# Mutations in a minibinder against a putative pyridoxamine 5'-phosphate oxidase domain

The target is a pyridoxamine 5'-phosphate oxidase putative domain-containing protein from an uncultured Spirochaetota bacterium.

Target sequence: MRRGEREVRDKEALRDIIRSCDVCRVAFCTDSAPYIVPLSFGFSWDENLELYFHCALEGRKIDLMRSCDLVGFEMDSGQDLIKHEIACKWSTQYKSVIGAGRLRLIDDHEKKILYLNRIMEHYGYEGPGVYDPAVLRRTAVLRLDVTELSGKEKR

Starting binder sequence: MSKEEVVKKAKEYYEEFKEYVEKNKGDSSFELFQIDLMLMSLLPEVKDDEEIEDYIEDLIEEIMEEIIRRRRR

Backbone model:
Amino acid sequence: MRRGEREVRDKEALRDIIRSCDVCRVAFCTDSAPYIVPLSFGFSWDENLELYFHCALEGRKIDLMRSCDLVGFEMDSGQDLIKHEIACKWSTQYKSVIGAGRLRLIDDHEKKILYLNRIMEHYGYEGPGVYDPAVLRRTAVLRLDVTELSGKEKR
Amino acid sequence: MSKEEVVKKAKEYYEEFKEYVEKNKGDSSFELFQIDLMLMSLLPEVKDDEEIEDYIEDLIEEIMEEIIRRRRR
Repeated sequence: MRRGEREVRDKEALRDIIRSCDVCRVAFCTDSAPYIVPLSFGFSWDENLELYFHCALEGRKIDLMRSCDLVGFEMDSGQDLIKHEIACKWSTQYKSVIGAGRLRLIDDHEKKILYLNRIMEHYGYEGPGVYDPAVLRRTAVLRLDVTELSGKEKR
Repeated sequence: MSKEEVVKKAKEYYEEFKEYVEKNKGDSSFELFQIDLMLMSLLPEVKDDEEIEDYIEDLIEEIMEEIIRRRRR
């Protein structure tokens, strides 16, 4: 563990890190190297952490998750390079979480709206969304049921 | 929908995005998110044309970057 790094285990601290992240990088299983996709996301965390994503109805992500629904993910925020006149004293600040879980496609109309609203809320919109039904039907909504989660931060 | 029609709609949605950003300097992301969804809904129509698919995905990424920029303010 690098100097200044510490594990984050507290649920409220982990929630704060997740809230501060803009992008979730999801790693899909393949026969070879994992396929990693940066995705915008939303989340909710009552008893268990759920992450929400949207994507096109067809494509490599959809094919891969139907073959294997287990995914890994990473997100981070607050990364700054702290420059110093002496090169070996340069450092970084960051907060991150790494995890895994099972990804599922959500077909239920009302759940799709609910989860799209969670995504919008993450990016600053707090009212209910009114979505064009035709566009909504052609949008895939994914839910990641998180089963493993660990956090780190460096000041 | 033909490939030509898809490209035309993508350009129309992108012009809508640019007009929104020019006229609205606030923090609201709903209209931007909806434009993003409309672009995303076009991708199945062009999955066999990597060039058009990449074009649309680049537009989607640009919109998401604007949403993130507004969030960070």

All structures and binding outcomes here are computational predictions, not laboratory measurements.

## 1. L32P

The starting binder is the first template, meaning the best design so far. Its L32, in helix 2, makes no consistent contact with the target. L32P likely binds on par with the template and is not kept. Proline also makes no steady contact. Elsewhere, binder Q34 and D36 gain hydrogen bonds to the target's V130 backbone and H54, respectively, without evident benefit.

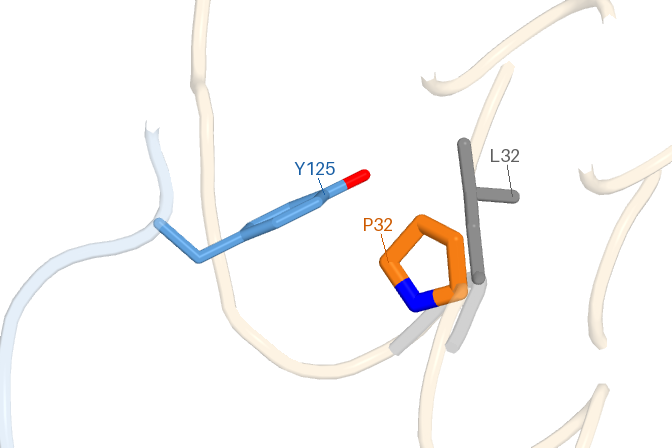
L32P near target Y125, with the old side chain in gray, the new one in orange and target residues in blue. The close-ups each come from a single predicted structure, whose polar contacts are dashed; the description keeps to bonds found in a majority of the models.

## 2. E45D

Binder E45, at the end of helix 2, has no stable partner on the target. E45D is predicted to bind better and becomes the template. The shorter side chain forms a salt bridge with target R138. The Q34 and D36 hydrogen bonds appear again, but they did not help L32P, so the well-placed charge is the likelier cause.

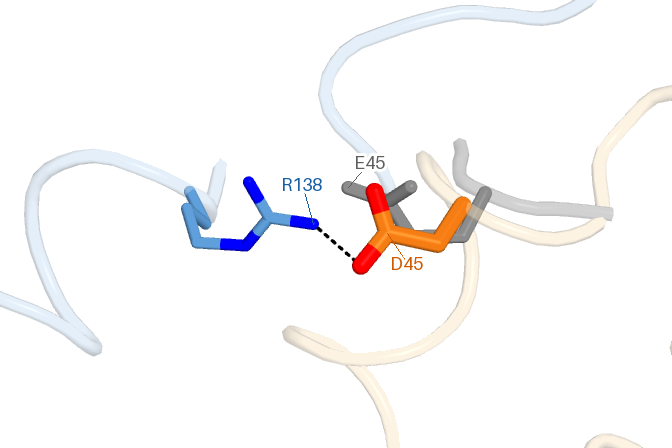
E45D with target R138.

## 3. M64F

M64, in binder helix 3, lies against target S40 and Y123. The predicted effect of M64F is a wash, and methionine stays. The ring keeps both contacts and also reaches target V23, but the extra nonpolar surface seems to count for little.

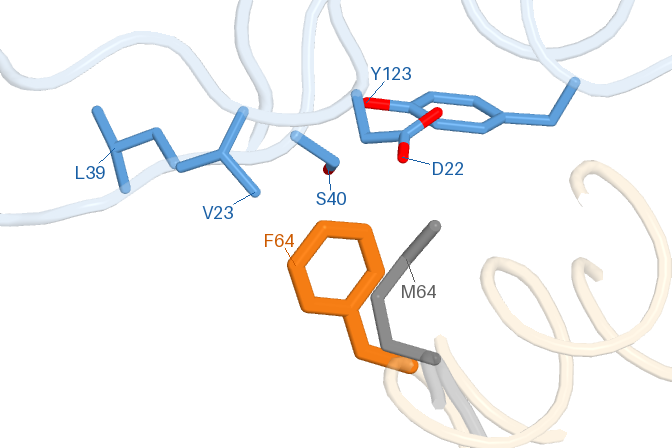
M64F with target D22, V23, L39, S40 and Y123.

## 4. M38R

M38, in binder helix 2, only grazes target V135. The binder with M38R matches the template in predicted binding and is set aside. Arginine is just as peripheral and finds no acidic partner on the target. The hydrogen bond from binder D36 to target H54 disappears at no apparent cost.

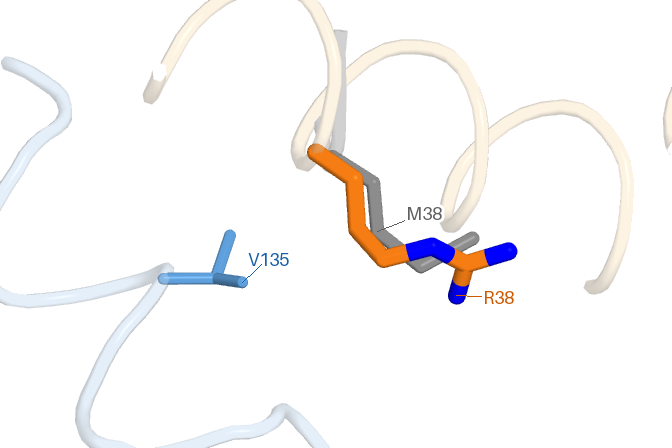
M38R with target V135.

## 5. F33M

F33, in binder helix 2, sits among target H54, L116, I119, M120 and Y131. F33M is likely a poorer binder than the template and is dropped. Methionine retains only H54 and M120, and the D36 hydrogen bond is lost. A slim, flexible chain probably cannot fill this largely hydrophobic pocket as a flat ring does.

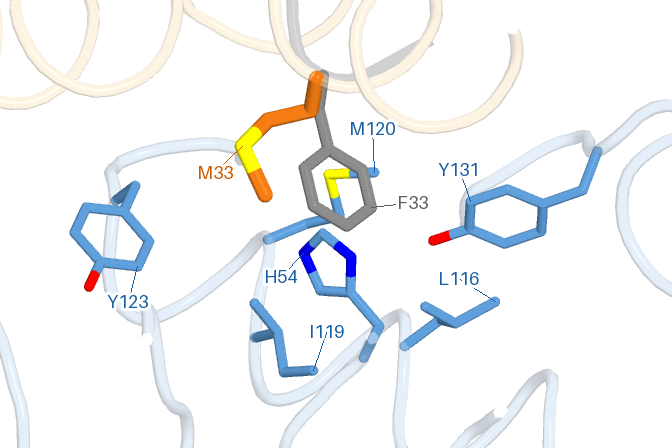
F33M with target H54, L116, I119, M120, Y123 and Y131.

## 6. F30V

F30, at the start of binder helix 2, rests on target M120, Y125 and G129. The predicted binding of F30V is judged equivalent, so the template stands. Valine reaches only M120, while binder S28 and I67 pick up contact with target Y125. Either these compensate, or the ring's packing contributes little.

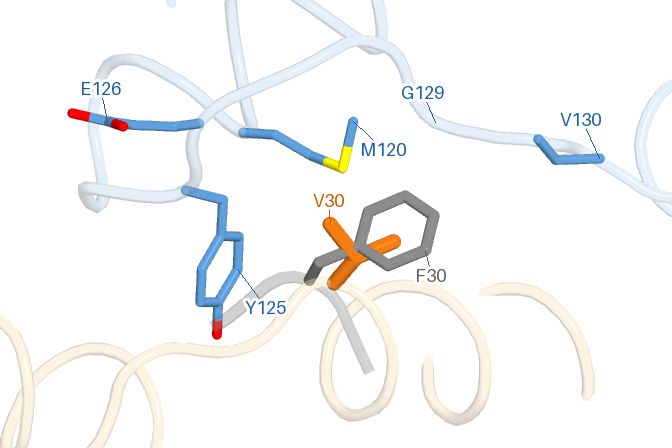
F30V with target M120, Y125, E126, G129 and V130.

## 7. F33L

F33L replaces the binder ring that spans the target pocket from H54 to Y131. The mutation is a probable impairment to binding and is not retained. Leucine touches only target M120, and the D36 hydrogen bond is again absent. Together with F33M, this suggests that hydrophobicity is not enough and that the pocket needs the size and shape of phenylalanine.

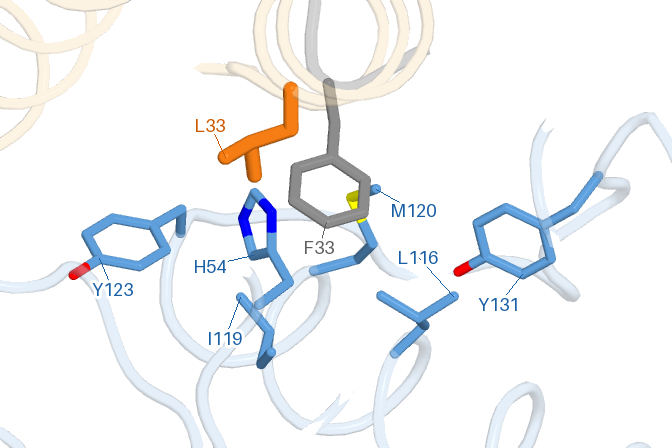
F33L with target H54, L116, I119, M120, Y123 and Y131.

## 8. D45W

Binder D45 holds the salt bridge to target R138. The binder with D45W is predicted to underperform the template, so aspartate stays. Tryptophan merely brushes R138, and binder S41 and P44 lose their backbone hydrogen bond and packing with that arginine, respectively. Packing gained elsewhere apparently cannot replace the charge pair, which supports the interpretation of E45D.

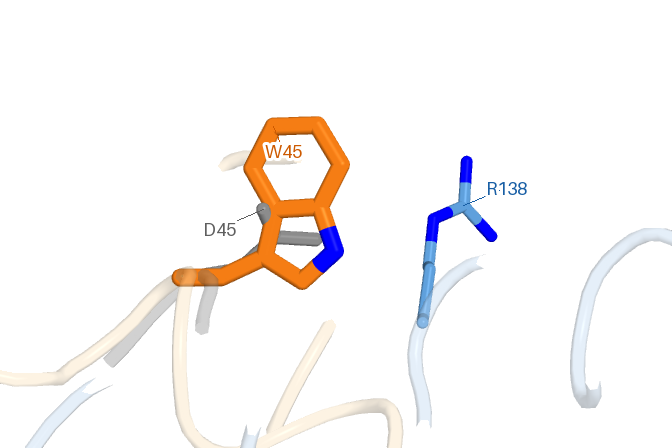
D45W with target R138.

## 9. I68G

I68, in binder helix 3, leans on target D22. I68G likely binds far more poorly than the template and is discarded. Glycine keeps only a trace of that contact, a change too small to explain the result. Glycine is a poor helix former, so it may loosen the segment that presents binder R71 and R72 to D22, although their contacts persist in the model.

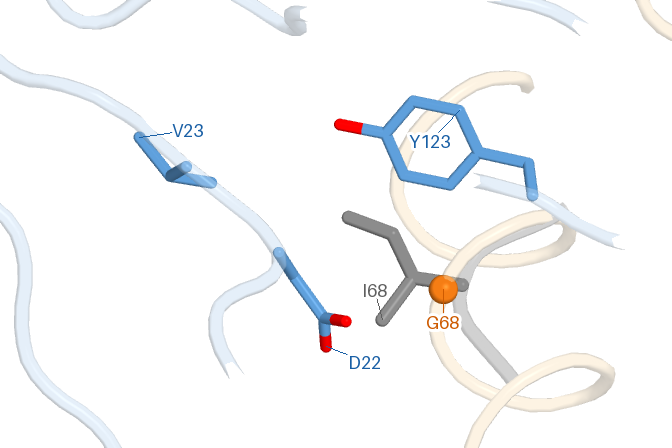
I68G with target D22, V23 and Y123.

## 10. F30L

F30L removes the binder's aromatic ring from target M120, Y125 and G129. Its computed binding is equivalent to the template's, and it is not adopted. Leucine keeps M120 and G129 but loses Y125. As with valine, a smaller nonpolar side chain appears sufficient here, in contrast to position 33.

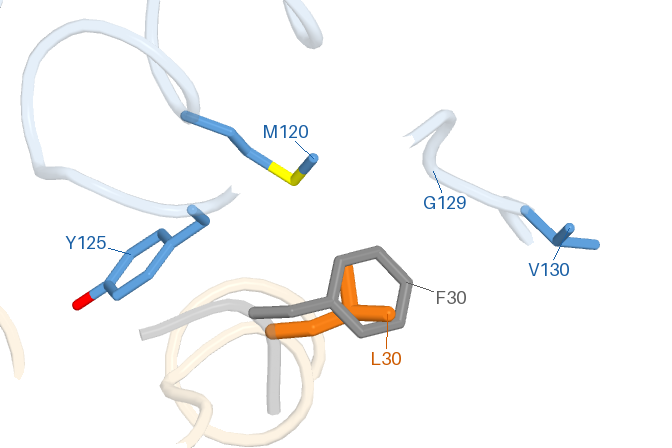
F30L with target M120, Y125, G129 and V130.

## 11. L37Y

L37, one helical turn from binder F33, contacts target H54 and Y131. L37Y is predicted to impair binding severely and is not carried forward. Tyrosine keeps both contacts, reaches target L116 and hydrogen-bonds to H54, while binder D36 loses its own bond to that histidine. The added contacts do not account for the decline. One possibility is that the ring crowds the site and disturbs the seating of helix 2.

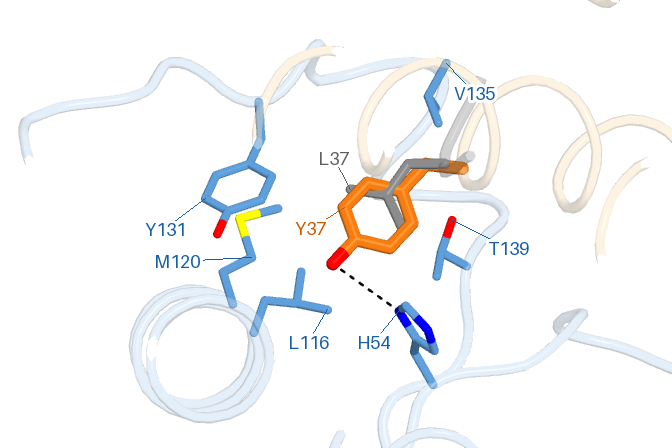
L37Y with target H54, L116, M120, Y131, V135 and T139.

## 12. L37W

L37W puts a still larger ring in place of the binder leucine beside target H54 and Y131. The variant is expected to underperform the template by a wide margin, and leucine stays. Tryptophan hydrogen-bonds to H54 and extends to target L116 and M120, but binder Q34 and D36 both lose their hydrogen bonds. Both aromatic substitutions thus touch more of the target yet fare much worse, consistent with a size limit.

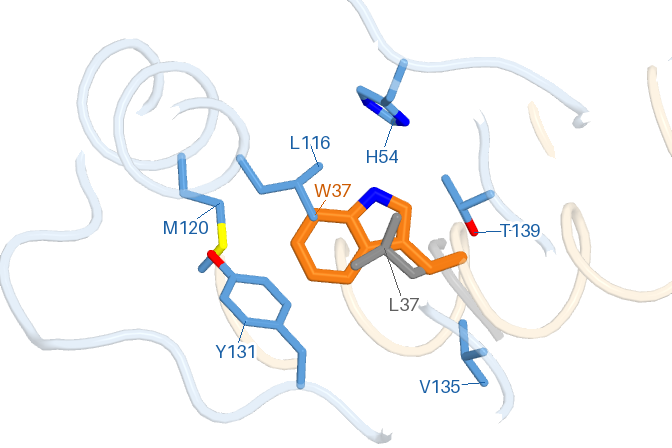
L37W with target H54, L116, M120, Y131, V135 and T139.

## 13. F30Y

F30Y adds a hydroxyl to the binder ring lying on target M120, Y125 and G129. It is likely a better binder and becomes the template, which now carries F30Y+E45D. Tyrosine preserves the packing and adds a hydrogen bond to the backbone of target V130. Since phenylalanine, valine and leucine are interchangeable here, this polar link to the target loop is the probable source of the gain.

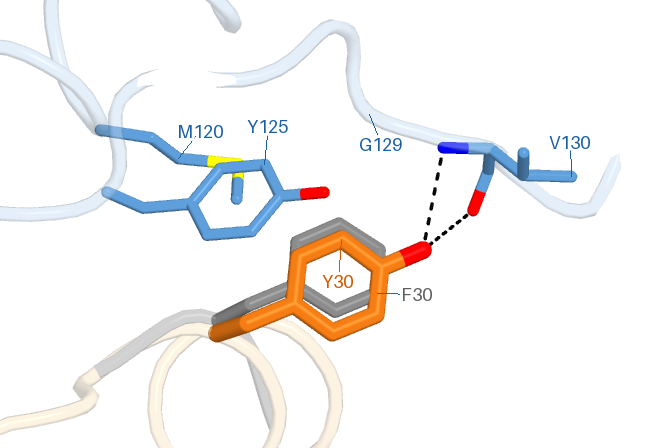
F30Y with target M120, Y125, G129 and V130.

## 14. S29I

S29, in the binder loop before helix 2, hydrogen-bonds to the backbone of target Y123. The predicted binding of S29I is judged better, and the template becomes S29I+F30Y+E45D. Isoleucine gives up the hydrogen bond and nestles against target M120, Y123 and Y125. Covering these methionine and tyrosine side chains, next to binder Y30 and F33, is plausibly worth more than a polar contact that water could also supply.

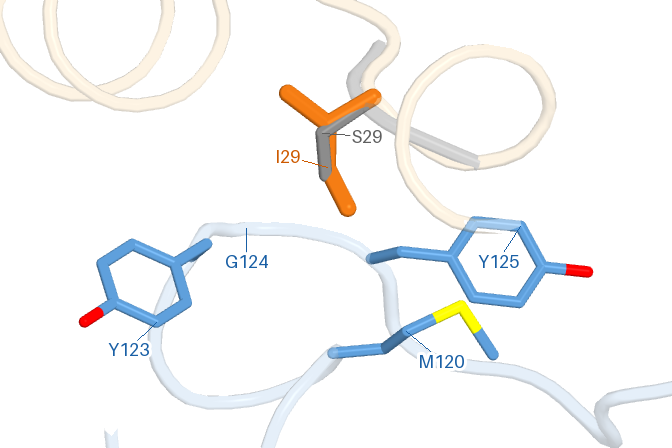
S29I with target M120, Y123, G124 and Y125.

## 15. I67A

I67, in binder helix 3, presses against target Y123. I67A probably weakens binding in the model and is dropped. Alanine makes no lasting contact, and the links from binder M64 to target S40 and from binder R71 to the target C21 backbone also vanish. Because alanine suits helices, lost packing on Y123 is a likelier cause than a weakened helix.

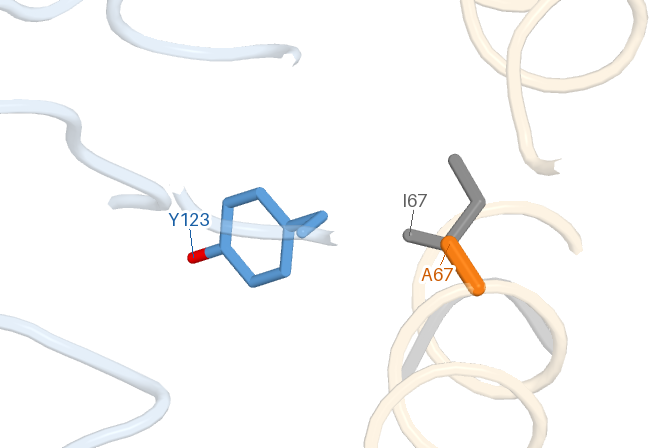
I67A with target Y123.

## 16. M64F

M64F is now made in the updated template, where binder M64 still touches target S40 and Y123. The variant matches the template in predicted binding and is not kept. Phenylalanine again adds target V23, so this extra contact seems unimportant in both backgrounds.

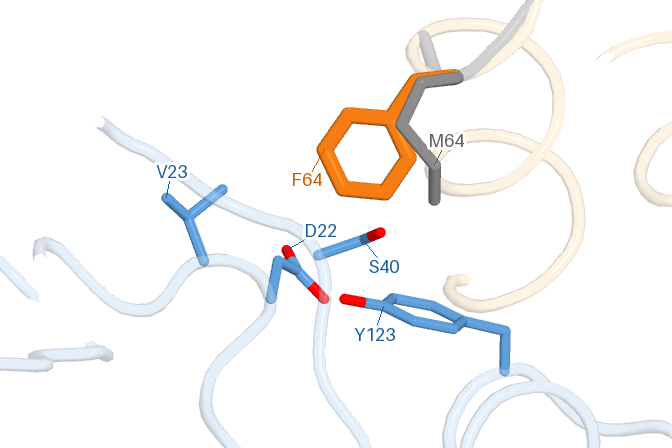
M64F with target D22, V23, S40 and Y123.

## 17. M64A

M64A trims the binder side chain that meets target S40 and Y123 to a methyl group. It likely binds on par with the template, which is unchanged. Alanine loses both contacts, and binder R71 loses its bond to the target C21 backbone. Position 64 therefore appears to contribute little. I67A also lost the S40 and C21 contacts, which further suggests that its penalty comes from the packing of I67 itself.

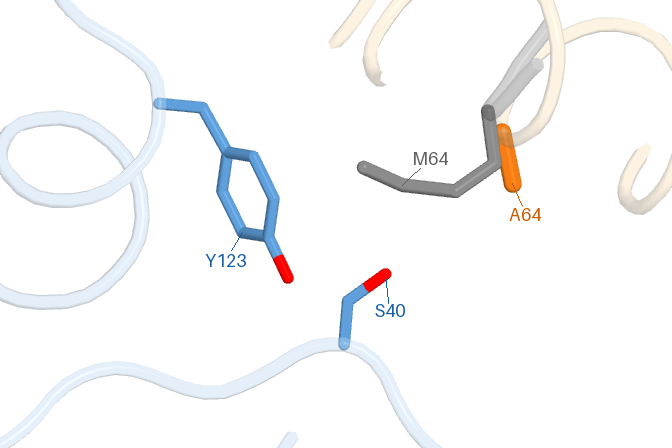
M64A with target S40 and Y123.

## 18. M38Q

M38Q replaces the binder methionine that skims target V135 with a neutral polar residue. Its computed binding is equivalent, and methionine remains. Glutamine makes the same glancing contact. Nonpolar, charged and polar side chains all perform alike here, as expected at the rim of an interface.

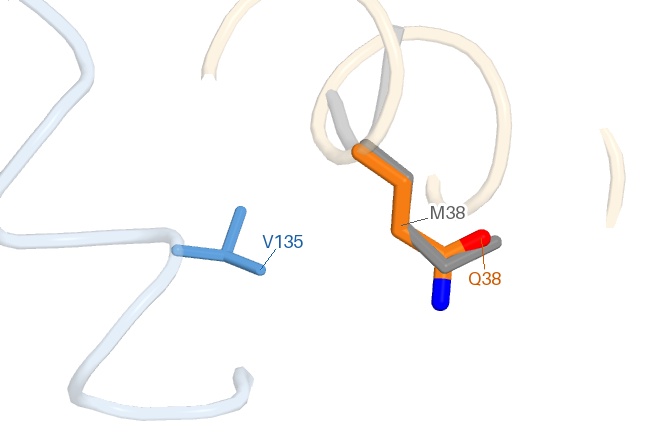
M38Q with target V135.

## 19. M40Q

Binder M40, in helix 2, lies along target H54, C55 and A56. M40Q probably makes no difference to predicted binding and is not adopted. Glutamine keeps C55, loses H54 and hydrogen-bonds to the backbone of A56. The new bond may offset the lost packing.

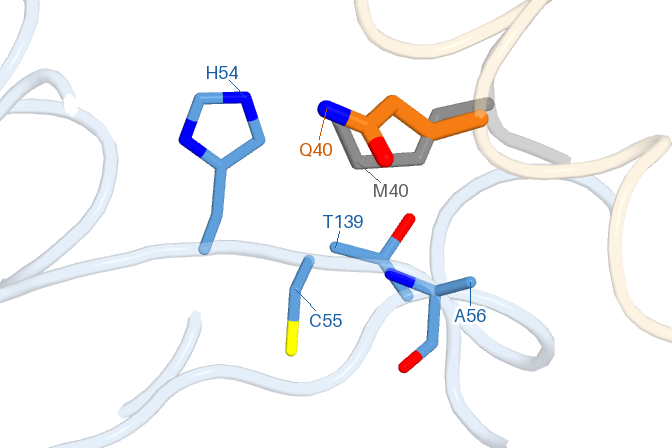
M40Q with target H54, C55, A56 and T139.

## The resulting design

The best design is S29I+F30Y+E45D. It is predicted to bind far better than the starting binder, and its interface is modelled with confidence.

Final binder sequence: MSKEEVVKKAKEYYEEFKEYVEKNKGDSIYELFQIDLMLMSLLPDVKDDEEIEDYIEDLIEEIMEEIIRRRRR

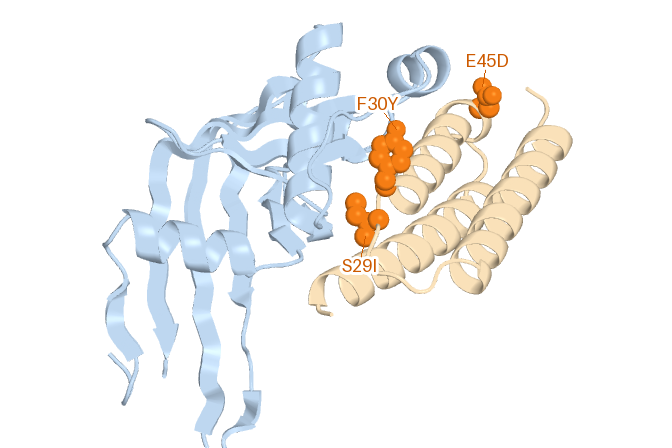
The final complex, with the target in pale blue, the binder in pale orange and the side chains that differ from the start as orange spheres.

## What the predictions favor

The target's central hydrophobic site, formed by H54, L116, I119, M120 and Y131, favors a close fit from binder helix 2. Position 33 prefers phenylalanine to methionine or leucine, while position 37 prefers leucine to bulky aromatics. Beside this site, the predictions favor a branched hydrophobe at binder position 29, covering target M120, Y123 and Y125, and tyrosine at 30, bonding to the target V130 backbone. Target R138 is best met by aspartate at binder position 45.

In binder helix 3, isoleucine is favored at 67, against target Y123, and at 68, beside target D22. Binder R71 and R72 form salt bridges with target D22, and binder K47 with target E58, but these positions were not varied and their contribution is untested. Binder positions 32, 38, 40 and 64 tolerate the substitutions tried without predicted gain.

The changes to avoid most are large rings at binder position 37 and glycine at 68, followed by loss of the ring at 33, the aspartate at 45 or the bulk at 67. Additional contacts alone are not a reliable sign of better predicted binding.